# Designing a minibinder for an MmcQ/YjbR family protein

The starting design is a 63-residue minibinder that lays its first helix across the target, an MmcQ/YjbR family DNA-binding protein from Alphaproteobacteria.

Target: MAQTSRPRPPARKRGAGKIATAKSKARRPLSYAGIRTLALSLGLPGVTEAVSWGQPCLKAHGKLWFFWSPSENAPVFKVPFEERDMLVASAPDTFFFTAHYKNHPLVLARPDRIGRPWIRANLFRVWRELAPKRVLKKWDEEQGR

Starting binder: MKEIDEEEEELEVLYFIDRAMFFEKQMEKLKASGKKLSKAQEKEFELFAELVEEYEKKKKRKQ

Co-folded model of the target and the binder:
């Protein structure tokens, strides 16, 4: 049973005064499909859907970009080791890793905690890191025009 | 034609092994609860076993 409406203050309330109300939180856990949709919506070149030994994933420039851990039932993202350590220390309710993933620059995230803004930013950063230098240079020129 | 550098191949194997770990966790839960696999779970395990056989064949040819 899907719930589509979300309680929010009426739009007319803005006439009374200034309000800092941007405190909404994701209530439903993200899924592979939800993150796939988000990732594809970035419109980045070189992104493909793939199957790795019977399991779905996304690739950027032919390299693994995003996948879902079946054993942990959680998304897995590429991050540098130092950033993984900082994420886990600062937000342990959201980010973690296991012995299986420890020796690779990967972090897992709890799907009921991780936010779309972080995912979007991290996927873009990794896409840039995976991009061939000529593709990245062309992308930066087109964005700075 | 498909070429994957060794680092990326290692990550894809890591992901494949994760699925094996998932199946091991499921088997432990079933033993503890006394429950049987559903038909959908049985089919998923059969398909995965076929992929394991294919993977092992590829490893033998490389050696």
């Amino acid at each position: 049973m899907a719930q589509t409406s979300r309680p929010r203050p009426p739009a007319r309330k803005r006439g009374a005064g200034k309000i800092a109300t941007a405190k909404s939180k994701a209530r439903r856990p993200l899924s592979y499909a939800g993150i796939r949709t988000l990732a594809l919506s970035l419109g980045l070149p070189g992104v493909t859907e793939a199957v790795s030994w019977g399991q779905p994933c996304l690739k950027a420039h032919g390299k693994l970009w995003f996948f879902w851990s079946p054993s942990e039932n959680a998304p897995v993202f590429k991050v540098p080791f130092e950033e993984r350590d900082m994420l886990v220390a600062s937000a342990p309710d959201t980010f973690f890793f296991t012995a299986h993933y420890k020796n690779h620059p990967l972090v897992l995230a709890r799907p009921d905690r991780i936010g779309r803004p972080w995912i979007r930013a991290n996927l873009f950063r990794v896409w840039r890191e995976l991009a061939p230098k000529r593709v990245l240079k062309k992308w930066d020129e087109e964005q700075g025009r | 034609m498909k070429e994957i550098d060794e680092e990326e191949e290692e990550l894809e194997v890591l992901y494949f092994i994760d699925r094996a770990m998932f199946f091991e966790k499921q088997m432990e839960k079933l033993k503890a609860s006394g429950k049987k696999l559903s038909k959908a779970q049985e089919k998923e395990f059969e398909l995965f076993a076929e992929l394991v056989e294919e993977y092992e064949k590829k490893k033998k040819r490389k050696q």

Helix 1 runs from target K63 past F67 to the S71 loop and H100, while helix 2 meets target W53. All structures and binding effects here are computed, not measured. Mutations always refer to the binder, and each mutant is compared with the current lead, initially this design.

## Mutant 1

Problem: What does Y15→M + F22→A + L51→E do?

Solution: Predicted binding is essentially unchanged, and the lead stays. M15 trades tyrosine's hydrogen bonds for nonpolar contact with target C57 and L64. A22 still reaches target P70 and S71, while E51 leaves target W53. Gains and losses may cancel.

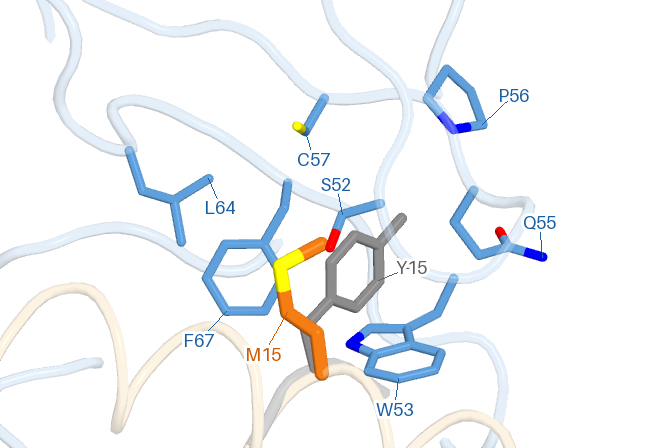
Y15→M near target C57, L64 and F67, with the old side chain gray, the new orange and target residues blue. Dashes in these pictures mark polar contacts in a single prediction; only those that persist from model to model count as bonds in the text.

## Mutant 2

Problem: How does L11→F + Y15→E + D18→G fare?

Solution: Predicted binding is reduced. The binder shifts to another site, where E15 pairs with target R27. Glycine cannot reproduce D18's side-chain hydrogen bonds to target S69, S71 and Y101, and a charge probably fits poorly beside target F67.

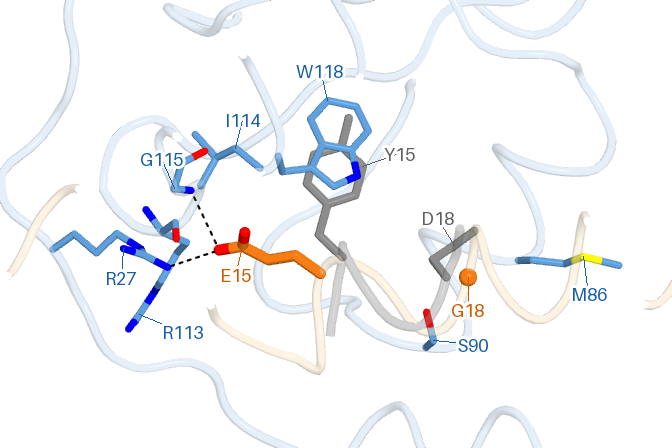
Y15→E and D18→G near target R27, S90 and W118, with the old binder overlaid on the new pose.

## Mutant 3

Problem: What follows from E8→F + E12→L + F16→H?

Solution: This is a far poorer predicted binder, with no reliable placement. Nonpolar replacements cannot form the salt bridges from E8 to target K78 and E12 to target K59, which may contribute.

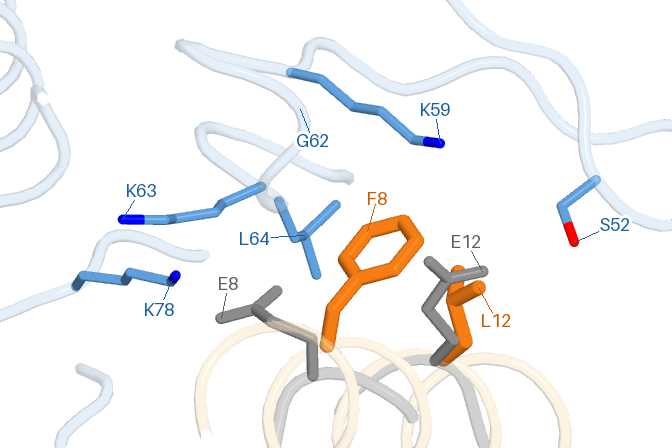
E8→F and E12→L near target S52, K59, K63 and K78.

## Mutant 4

Problem: How does L14→Q + D18→F + L51→W compare?

Solution: Predicted binding is greatly reduced, and the pose is uncertain. L14 normally nestles against target H100, Y101 and H104. Making it polar while putting a ring in D18's hydrogen-bonding site plausibly mismatches both spots.

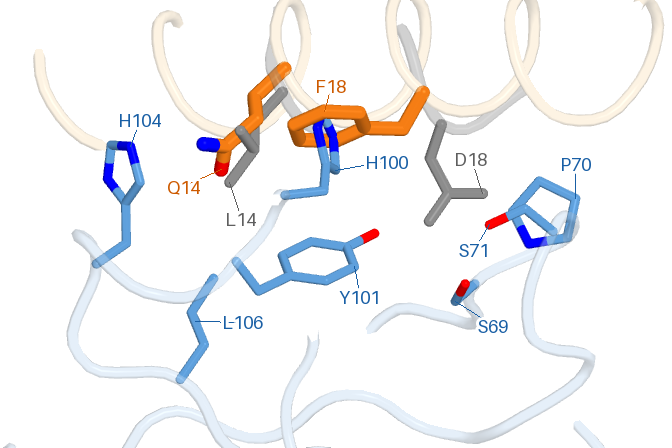
D18→F and L14→Q overlaid on the earlier pose, near target S69, S71, H100 and Y101.

## Mutant 5

Problem: What is the effect of D5→S + D18→H + Y55→L?

Solution: It is expected to reduce affinity sharply, and no dependable complex emerges. D5 has no stable target contact, so suspicion falls on replacing D18's compact carboxylate or Y55's ring against target W53.

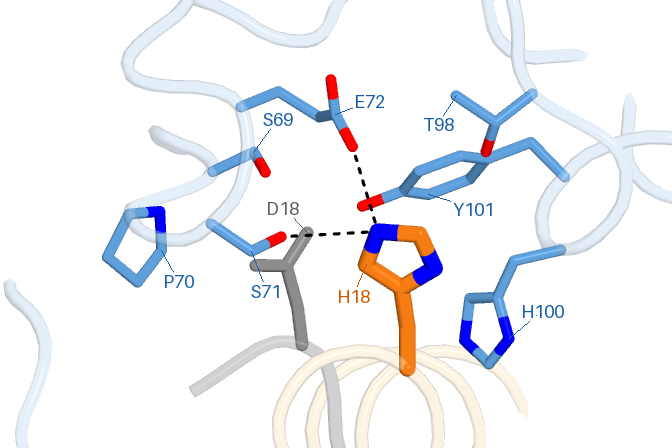
D18→H near target S69, S71 and Y101.

## Mutant 6

Problem: What happens with R19→K + M21→Q + Y55→F?

Solution: Predicted binding is reduced. K19 lacks arginine's hydrogen bond to the target G54 backbone, and Q21 only grazes target H100, where methionine rested. F55 retains contact with target W53, making the helix 1 losses likelier causes.

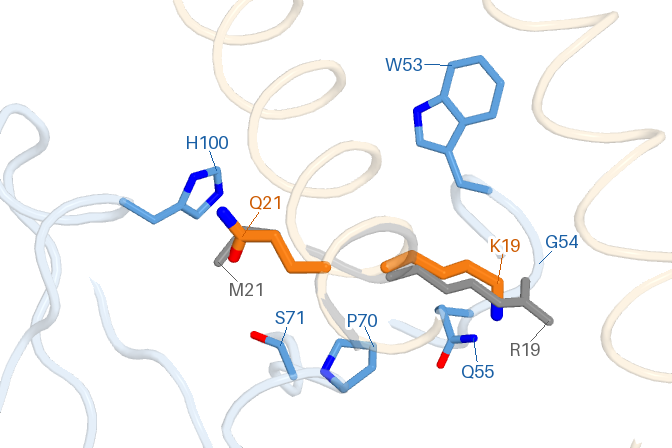
R19→K and M21→Q near target G54, Q55 and H100.

## Mutant 7

Problem: How does E10→Y + F16→W + I17→Q perform?

Solution: The mutant is a much poorer predicted binder. Y10, W16 and Q17 touch target H104, W53 and H100 respectively, although binder Y15 and R19 rearrange their hydrogen bonding. The contacts do not explain so large a drop.

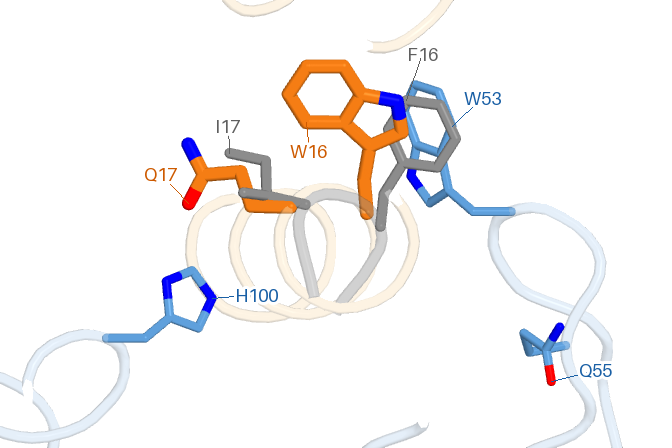
F16→W and I17→Q near target W53, Q55 and H100.

## Mutant 8

Problem: What does F22→A + E42→R + E50→K do?

Solution: Predicted binding is improved, and all three mutations enter the current lead. Alanine preserves contact with target P70 and S71, so a ring seems unnecessary there. Binder L11 moves from target H104 to L64, and binder E12 and Y15 engage target W53. R42 and K50 make no lasting target contact, and the credit cannot be divided.

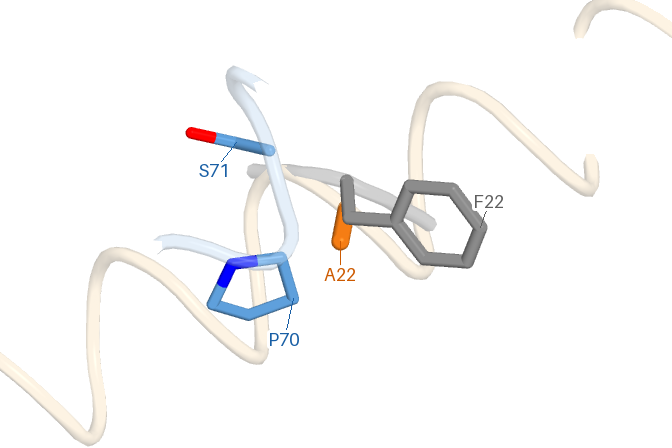
F22→A beside target P70 and S71.

## Mutant 9

Problem: How does L14→N + Y15→M + R19→T fare?

Solution: It is expected to reduce affinity. N14 adds hydrogen bonding to target H100, but burying an amide may cost more than it returns. M15 and T19 both lose contact with target Q55 and P70.

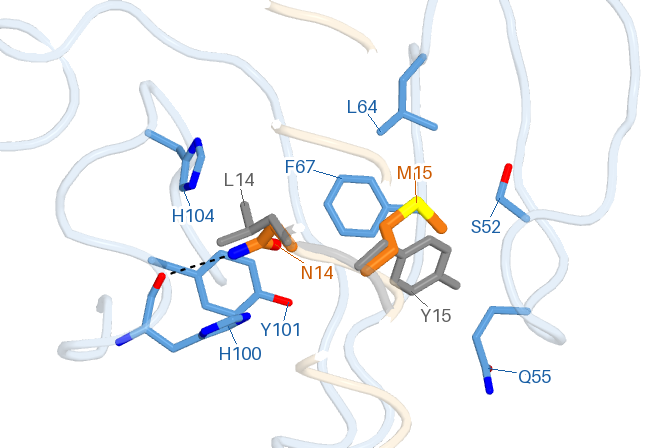
Y15→M and L14→N near target L64, F67, H100 and Y101.

## Mutant 10

Problem: What follows from D5→E + E10→S + D18→R?

Solution: Predicted binding is drastically reduced, with no trustworthy pose. D5 and E10 have little contact to lose. The likely cause is long, positive arginine where aspartate accepted hydrogen bonds from the target.

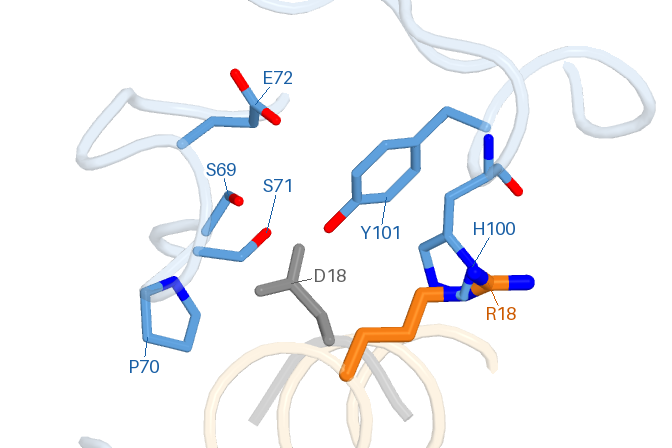
D18→R overlaid on the earlier pose, near target S69, S71 and Y101.

## Mutant 11

Problem: How does M1→S + E12→W + Y55→W compare?

Solution: This is a far poorer predicted binder. W12 lies against target C57, K59 and L64 but gives up E12's hydrogen bonds to target S52 and W53. Binder Y15 and W55 also lose target W53, so added bulk seems to disrupt this region.

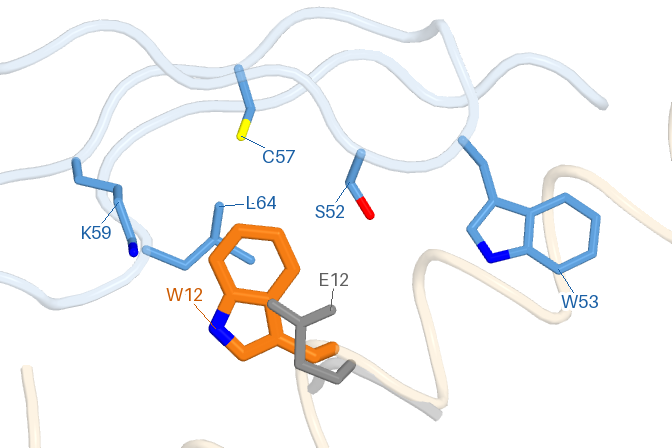
E12→W near target S52, W53, K59 and L64.

## Mutant 12

Problem: What happens with L11→E + D18→T + M21→H?

Solution: Predicted binding is strongly reduced, and the binder cannot be placed with confidence. Threonine is polar but probably cannot recreate D18's network. Nonpolar side chains facing target L64 and H100 are replaced too.

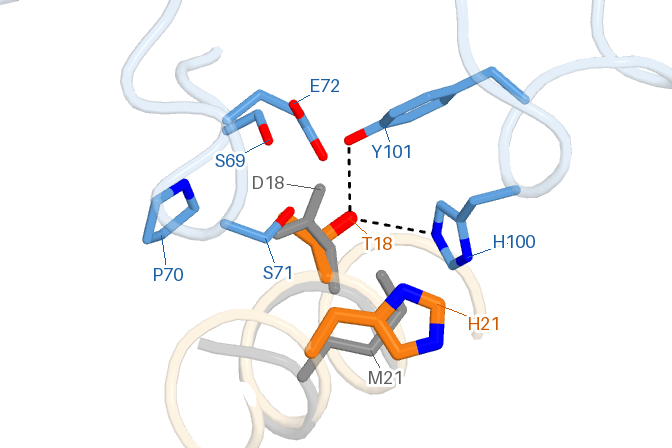
D18→T and M21→H near target S69, S71, H100 and Y101.

## Mutant 13

Problem: What is the effect of F16→M + R19→Q + L47→K?

Solution: It is expected to reduce affinity greatly. M16 keeps contact with target W53, and Q19 adds a hydrogen bond to the target S52 backbone. Binder Y15 and E54 lose target W53, where K47 now brings a charge, but the contacts leave the size of the loss unexplained.

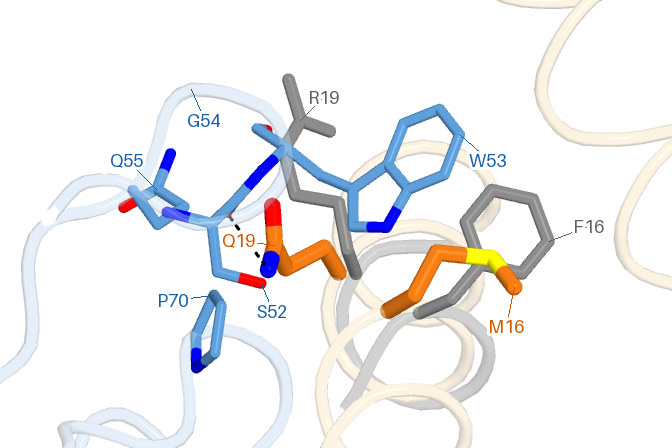
R19→Q and F16→M near target S52, W53 and Q55.

## Mutant 14

Problem: How does M1→S + D18→M + K58→Y perform?

Solution: Predicted binding is reduced. Y58 still meets target W53. M18 settles against target P70, H100 and Y101 without aspartate's hydrogen bonds, suggesting that nonpolar contact cannot replace them.

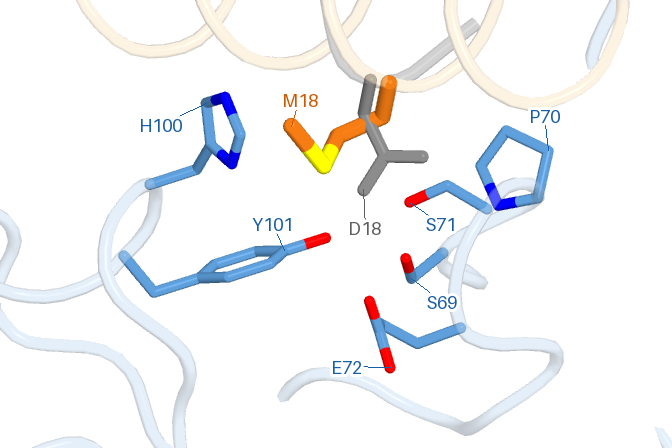
D18→M near target P70, H100 and Y101.

## Mutant 15

Problem: What does E12→Q + Y15→M + F16→M do?

Solution: It is expected to enhance affinity, and this mutant becomes the current lead. Q12 keeps the hydrogen bonds to target S52 and W53, while M15 fits against target C57, L64 and F67. Binder F48 and V52 join M16 around target W53, perhaps admitted by the slimmer side chains. Both methionines appeared earlier without a gain, so context seems to matter.

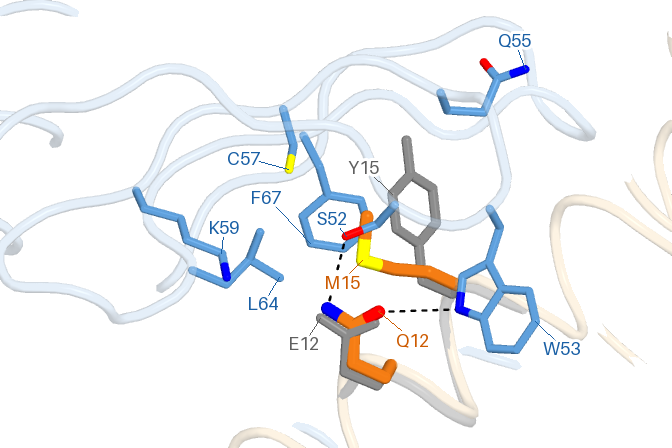
Y15→M and E12→Q near target S52, W53, L64 and F67.

## Mutant 16

Problem: How does M1→F + L14→V + M21→I fare?

Solution: The result is a poorer predicted binder. V14 and I21 keep their partners, including target H100, but these shorter, β-branched residues may fit less snugly and favor helix less. Binder V52 and Y55 also lose target W53.

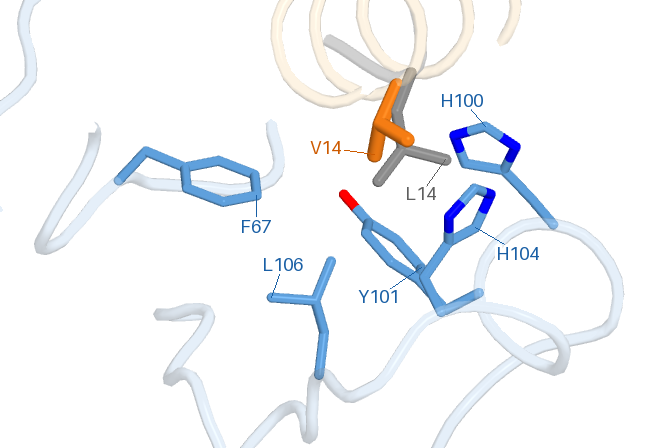
L14→V near target H100, Y101 and H104.

## Mutant 17

Problem: What follows from M16→T + D18→L + Y55→Q?

Solution: Predicted binding is severely reduced, leaving no credible pose. Leucine resembles aspartate in shape, but its side chain cannot hydrogen-bond. T16 and Q55 in the binder also offer target W53 less nonpolar surface.

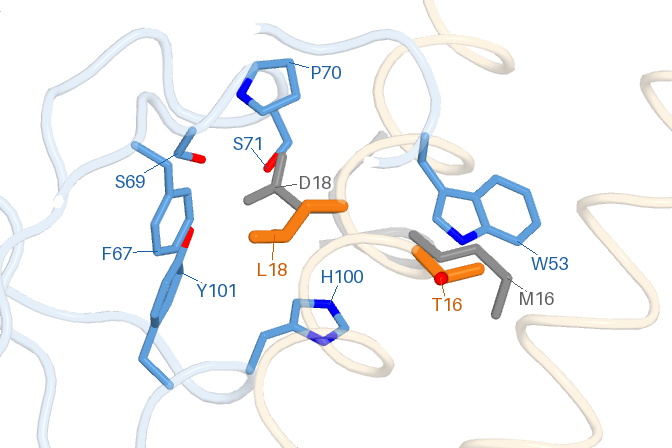
D18→L and M16→T near target W53, S69, S71 and Y101.

## What this target wants

The best design is mutant 15, a far better predicted binder than the start, with a confidently modelled interface. It carries E12→Q + Y15→M + F16→M + F22→A + E42→R + E50→K.

Final binder: MKEIDEEEEELQVLMMIDRAMAFEKQMEKLKASGKKLSKAQRKEFELFAKLVEEYEKKKKRKQ

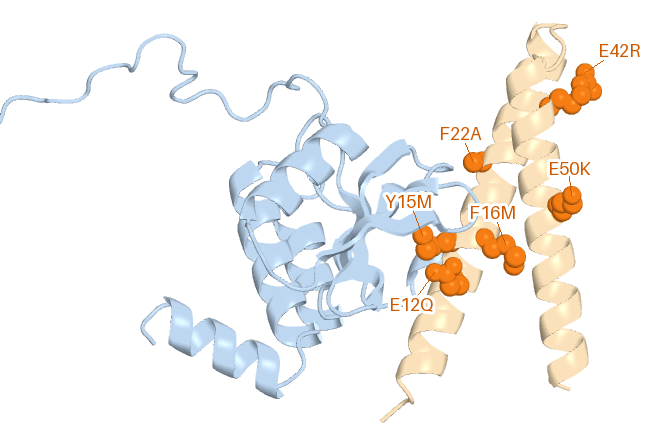
The final complex, with the target pale blue, the binder pale orange and changed side chains as orange spheres.

Mutations always came in groups, so individual preferences are inferences. The predictions most consistently favor binder D18, hydrogen-bonded to target S69, S71 and Y101: every mutant replacing it fares worse. They also favor glutamine or glutamate at binder position 12, bonding to target S52 and W53, and retaining binder E8, R19 and K25 for polar contacts.

The favored nonpolar contacts place binder L11 and M15 by target L64, with M15 also reaching F67, and binder L14, I17 and M21 against target H100. Binder M16, F48, L51, V52 and Y55 surround target W53, while alanine suffices at binder position 22.

The predictions argue against replacing D18, putting large hydrophobic residues at position 12, or making positions 11, 14, 17 and 21 polar.